How does a protein grip a surface that mixes greasy side chains, charges and exposed backbone? The site here, on an RNA-binding protein from Ruminococcus sp., offers all three, and a binder must pay for the water it displaces from each. Our binder is a nanobody, numbered sequentially along its chain, with binding loops CDR1, CDR2 and CDR3. Every structure and outcome here is computed, and none is measured.

Target: MKTAVNVSKGLIVRATAGRESGRLFVITETENQYCMIADGKSRKLSSPKRKNPRHLQFTEKCVDLNNMTDRKLKKILSQYSEELT

Starting nanobody: QVQLQESGGGLVQAGGSLRLSCAASGTIRSIPYSGWYRQAPGKERELVASINGIGTTAYADSVKGRFTISRDNAKNTVYLQMNSLKPEDTAVYYCAVYALLRGETLEIYLYWGQGTQVTVSS

Folding the sequences together gives this model.
């Protein structure tokens, strides 16, 4: 039996629609079929945005959210964005 | 619990076509994202194509214009149409499905298929 991987917390995702299209976020939690996403910038960890996951592009990269701060998260996502280019 | 059934691989001559299918079954509420990865011997697994729940796709540069990903939500099935195949496309192809499961927890899980061999001979 292949083990499923829980990606509900820390997965890096990219928005595919709206004013945030193309920007990177992490999933901080899931609620009622929605993801809560944050980037430490416009969507701080204390005030994440609710997003339908069908509108996201997923990655294989997860960030450890333990003791995470908005400043650290912003830096991590910025560094990851540079690696993709 | 989710099960993935992959099919459509095999041996084909260069310039030929194959269509891969990956059907997901089980206690699935929805599949917000899915795709195909491939791995040739001695190489790292790479993303080939992906598609989200609203139909937004992404492709590896090496397959753009030749491969097309699509999905059938009623069947929880994702497809990869592979045209103009080259020997360099030879690899084991894996379906990846990110699923929301039915039940009390609304968590997203990543499931991998067992892989299907695609071999393109010159």

At the start, CDR1 lies against the target's Pro53 and Phe58, CDR2 meets its Arg54, and CDR3 runs along its Ala4 to Ser8. Each step mutates the parent, meaning the best nanobody so far.

We begin with tryptophan in place of Tyr98, lysine in place of Leu110 and leucine in place of Tyr111, all in CDR3. If these go ahead, the parent is predicted to remain the better binder. Tyr98 touches the target's Val7, Leu11 and Phe58 and hydrogen-bonds to its Thr59 backbone, whereas tryptophan keeps only Phe58. The other two positions retain their contacts, making Trp98 the likeliest culprit.

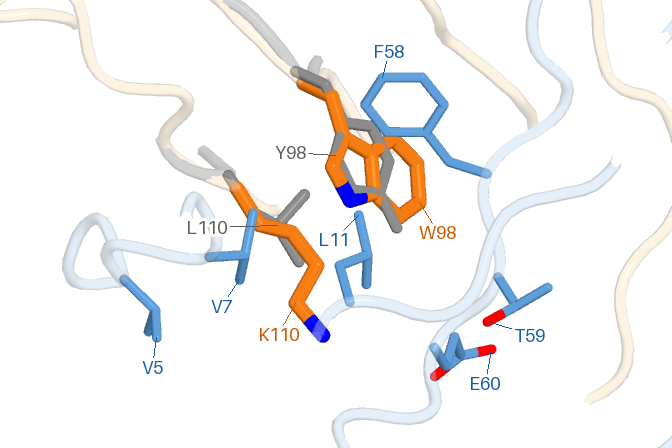
Tryptophan at 98 and lysine at 110 near the target's Val5, Val7, Leu11 and Phe58, with old side chains gray, new ones orange and target residues blue. Only one of the repeated predictions is pictured each time, with dashes for its possible hydrogen bonds; the text counts only contacts that most of the models share.

Glycine in place of Pro32, phenylalanine in place of Tyr33 and leucine in place of Ile108 presumably make the binder far inferior to the parent. No reliable complex emerges. All three original residues touch the target's Phe58, so one hydrophobic patch may be disturbed from several sides.

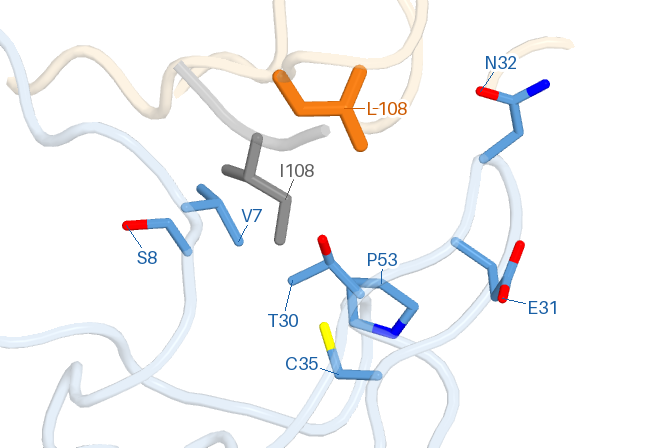
Leucine at 108 among the target's Val7, Ser8, Thr30 and Cys35.

Introduce arginine in place of Leu110, and what you get is a predicted improvement in binding. The backbone bond to the target's Val5 survives, and arginine adds contact with its Val7, perhaps through the long hydrocarbon stem beneath the charge. This becomes the parent.

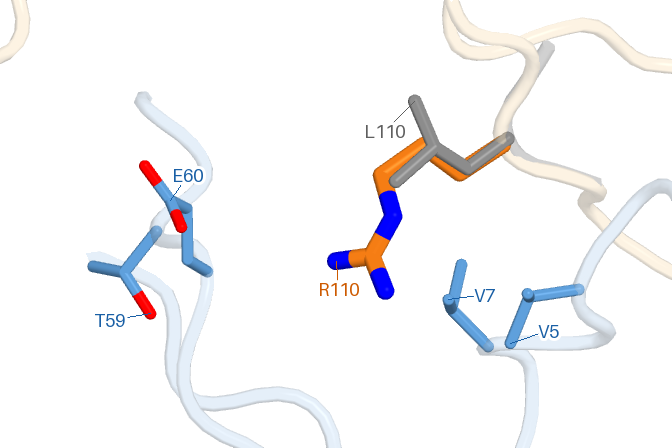
Arginine at 110 beside the target's Val5, Val7 and Glu60.

With arginine in place of Gly53, isoleucine in place of Thr56 and tyrosine in place of Glu107, the binder's hold is expected to loosen greatly. The model cannot place this variant confidently. In the parent, Gly53 bonds through its backbone to the target's Arg54, Thr56 touches the target's Thr16, and Glu107 bonds to the target's Asn6. Any of these could be at stake.

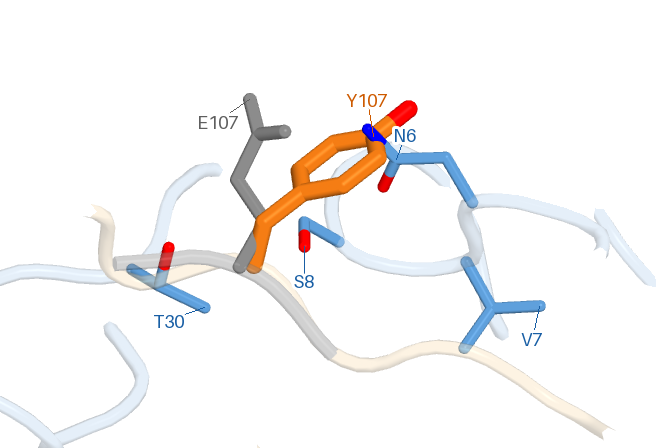
Tyrosine at 107, laid onto the parent's pose, near the target's Asn6 and Ser8.

If glycine goes in place of Glu104, the variant is predicted to match the parent, which we keep. Neither residue makes lasting contact with the target, so belonging to CDR3 does not itself make a side chain important.

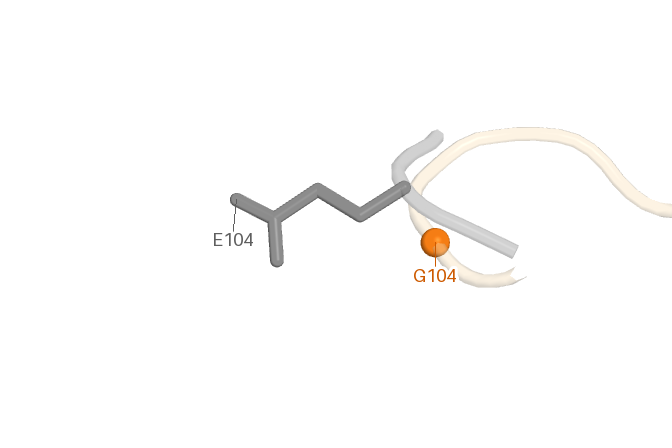
Glycine at 104, with no target residue near enough to draw.

Arginine in place of Tyr98, with leucine in place of Tyr109, presumably leaves the binder far inferior. No trustworthy arrangement is found. Burying a charge among the target's Val7, Leu11 and Phe58 would be costly, though removing the Tyr109 ring from beside the target's Asn6 may also matter.

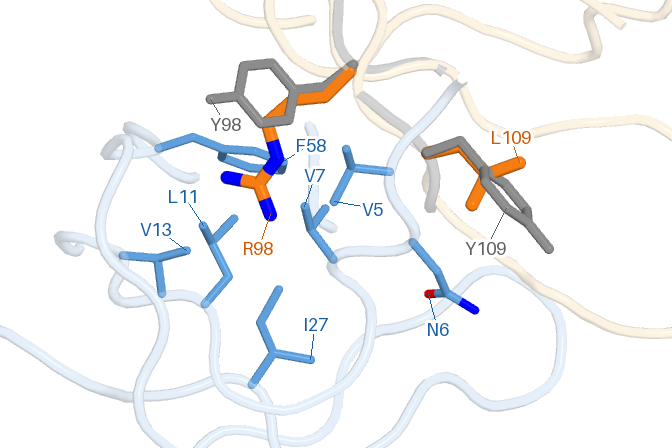
Arginine at 98 and leucine at 109, laid onto the parent's pose, near the target's Asn6, Val7, Leu11 and Phe58.

Put leucine in place of Pro32 and phenylalanine in place of Tyr33, and you get better predicted binding and a new parent. Position 32 still touches the target's Pro53 and Phe58, and position 33 its Gln57 and Phe58, although the tyrosine's hydrogen bond to the Phe58 backbone disappears. A better hydrophobic fit is plausible, but the contacts do not show it.

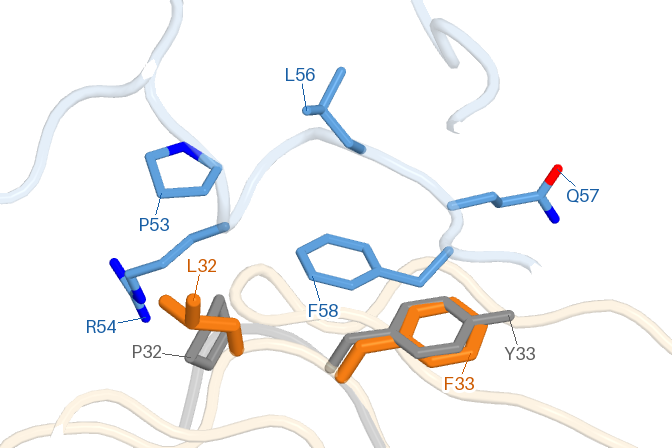
Leucine at 32 and phenylalanine at 33 by the target's Pro53, Gln57 and Phe58.

Provided alanine stands in place of Gly53 and arginine in place of Glu107, the modelled hold loosens sharply. Alanine touches the target's Arg54, but the binder's residues 52 to 54 lose their hydrogen bonds to it. Even a methyl group may crowd this pairing. Arg107 also forfeits the bond to the target's Asn6, so the blame is unresolved.

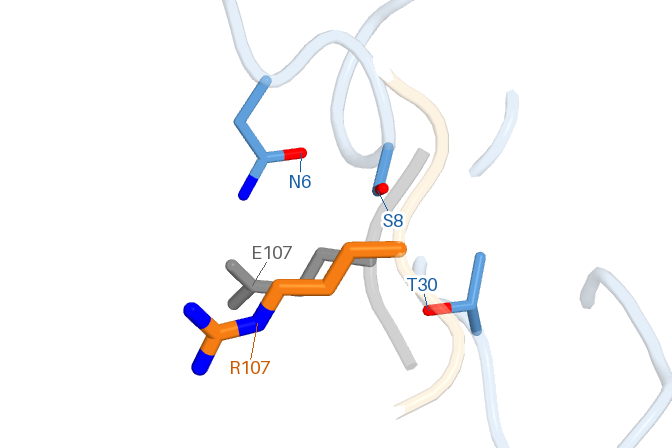
Arginine at 107 near the target's Asn6, Ser8 and Thr30.

If lysine alone goes in place of Gly53, the parent is predicted to be much the better binder. Lysine finds no stable partner, and the binder's Ile54 loses both its backbone bond to the target's Arg54 and its contact with the target's His55. Since alanine and arginine also appear in poor variants, the likely cause is having any side chain here, more than charge.

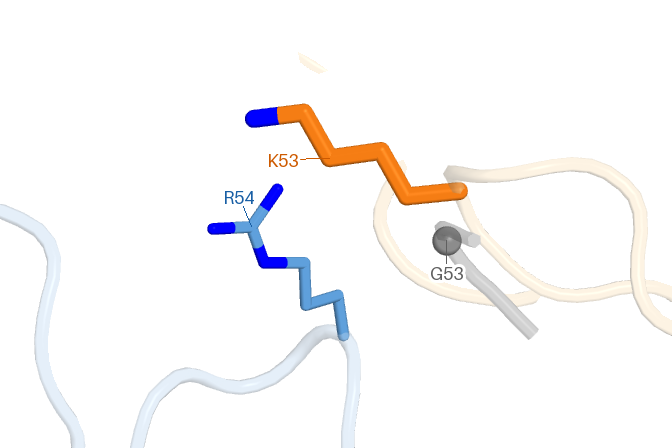
Lysine at 53 beside the target's Arg54.

Valine in place of both Ser30 and Tyr98 presumably makes the binder inferior. Position 30 has no persistent contact before or after. Val98 abandons the tyrosine's hydrophobic partners for the target's Glu60, and the binder shifts, losing the salt bridge from its framework Arg45 to that glutamate. Valine is probably too short to anchor the original arrangement.

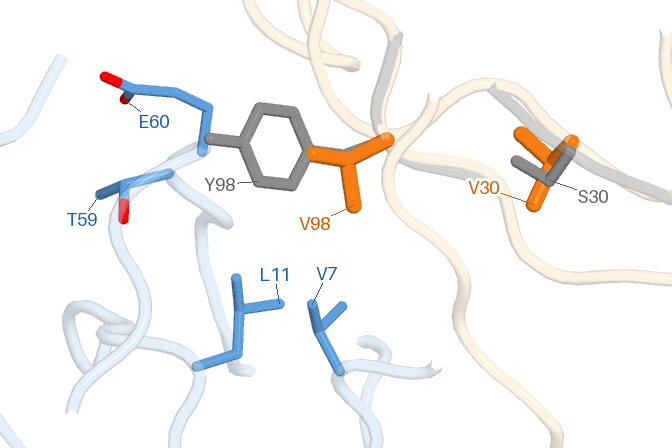
Valine at 98 and 30, with the old binder laid onto the new pose, and the target's Val7, Leu11, Thr59 and Glu60.

Introduce tyrosine in place of Arg29, valine in place of Thr56 and serine in place of Leu100, and predicted binding improves, so all three carry forward. Before and after, positions 29 and 100 only graze the target's Gln33, and 56 has no steady partner. Elsewhere, the binder's Gly103 and Leu106 gain backbone bonds to the target's Gln33 and Asn32, respectively. CDR3 may be settling differently, but no single mutation earns the credit.

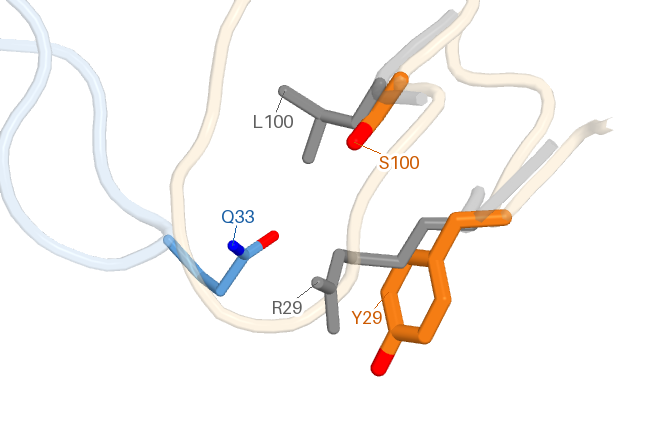
Tyrosine at 29 and serine at 100 near the target's Gln33.

With valine in place of Gly53, arginine in place of Tyr109 and lysine in place of Arg110, the hold should loosen drastically, according to the model. It yields no dependable complex. A side chain at 53 could suffice as an explanation, but the contact of Tyr109 with the target's Asn6 and the bond Arg110 now makes to the target's Glu60 backbone are also at risk.

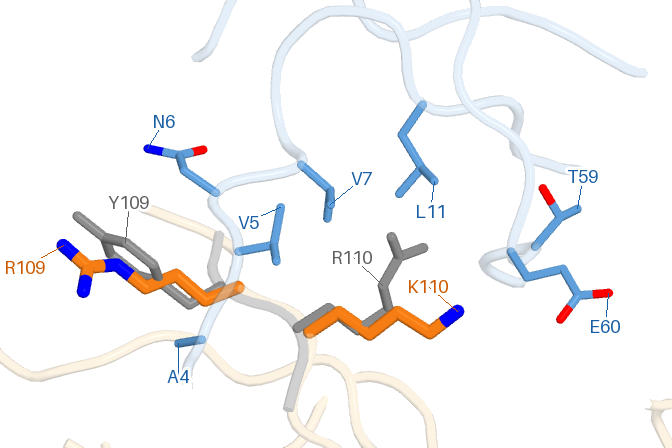
Lysine at 110 and arginine at 109 near the target's Val5, Asn6, Val7 and Glu60.

If histidine goes in place of Ile108, the parent is expected to bind far better. The variant has no convincing docked position. Isoleucine nestles against the target's Val7 and Phe58 while its backbone bonds to the target's Val7 and Ser8. A flat, polar ring probably fits this greasy spot badly.

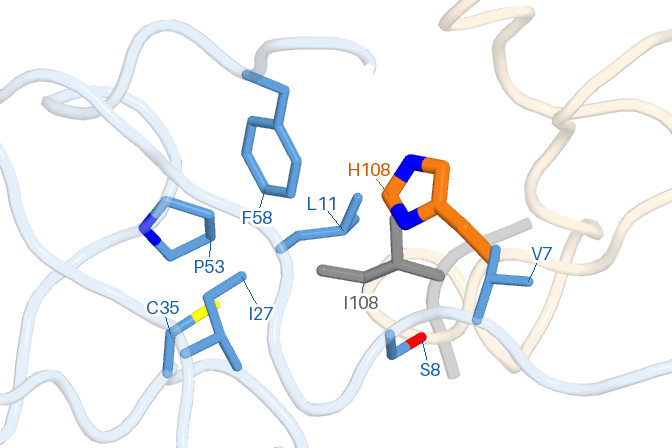
Histidine at 108 among the target's Val7, Leu11, Ile27 and Phe58.

Tyrosine in place of Phe33, with lysine in place of Arg110, presumably gives an inferior binder. Tyrosine regains its bond to the target's Phe58 backbone. Lysine keeps the backbone pairing with the target's Val5 but misses its Val7 and Glu60, suggesting that positive charge alone cannot replace arginine's reach.

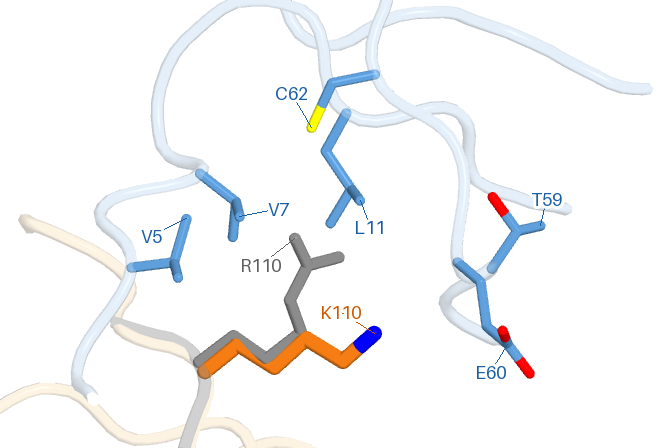
Lysine at 110 near the target's Val5, Val7 and Glu60.

Put leucine in place of Phe33, and you get a predicted decline in binding. Leucine still touches the target's Gln57 and Phe58, and CDR2 even gains contacts, so the contacts do not explain the result. An aromatic ring may simply cover this surface better.

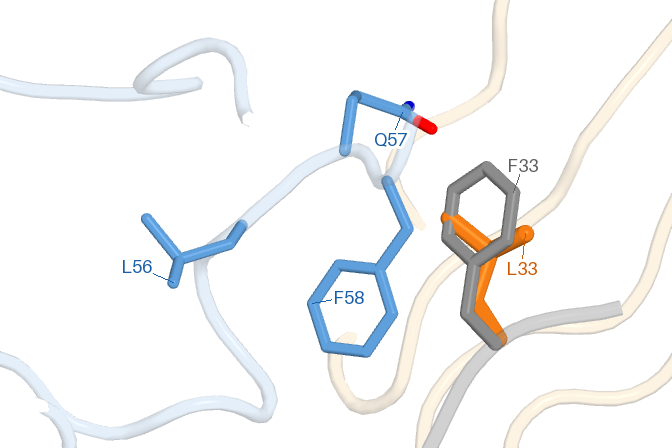
Leucine at 33 beside the target's Gln57 and Phe58.

Provided valine is in place of Ile54 and histidine in place of Tyr111, the predicted grip holds about steady, and the parent stays. Valine preserves the backbone bond and contacts at the target's Arg54 and His55, while histidine still touches its Ala4. Both positions seem to tolerate conservative changes.

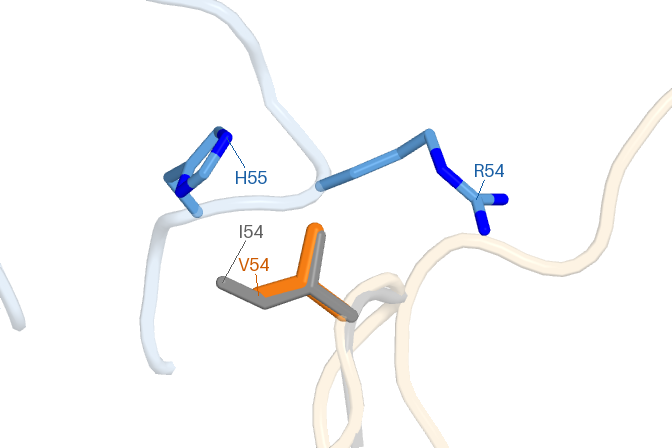
Valine at 54 beside the target's Arg54 and His55.

The best design therefore carries Tyr29, Leu32, Phe33, Val56, Ser100 and Arg110. It has a confidently modelled interface and is predicted to bind far better than the starting nanobody.

Final nanobody: QVQLQESGGGLVQAGGSLRLSCAASGTIYSILFSGWYRQAPGKERELVASINGIGVTAYADSVKGRFTISRDNAKNTVYLQMNSLKPEDTAVYYCAVYASLRGETLEIYRYWGQGTQVTVSS

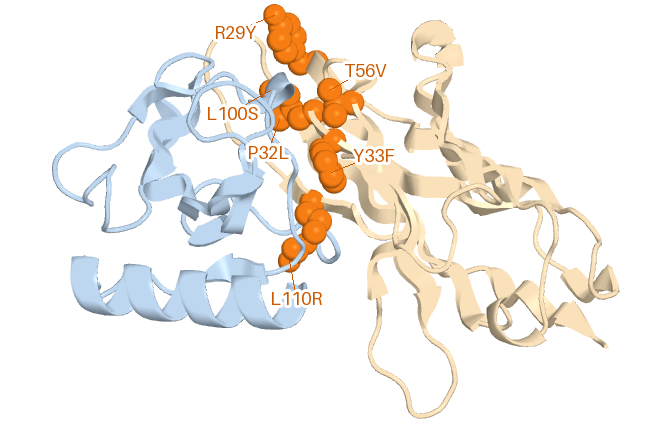
The final complex, with the target pale blue, the binder pale orange and side chains that differ from the start as orange spheres.

What does this target want? The predictions favor hydrophobic cover over its Val7, Leu11 and Phe58, supplied by the binder's Leu32, Phe33, Tyr98 and Ile108. They also favor backbone pairing on either side: binder residues 108 and 110 with the target's Val7 and Val5, and binder residues 53 and 54 with its Arg54. Glycine at 53 appears to permit that pairing, while arginine at 110 adds reach toward the target's Val7 and Glu60.

The predictions argue against any side chain at 53, a polar ring at 108 and leucine at 33. They also discourage replacing Tyr98, although it is only ever changed alongside other mutations. Positions 54, 104 and 111 appear to leave more room for choice.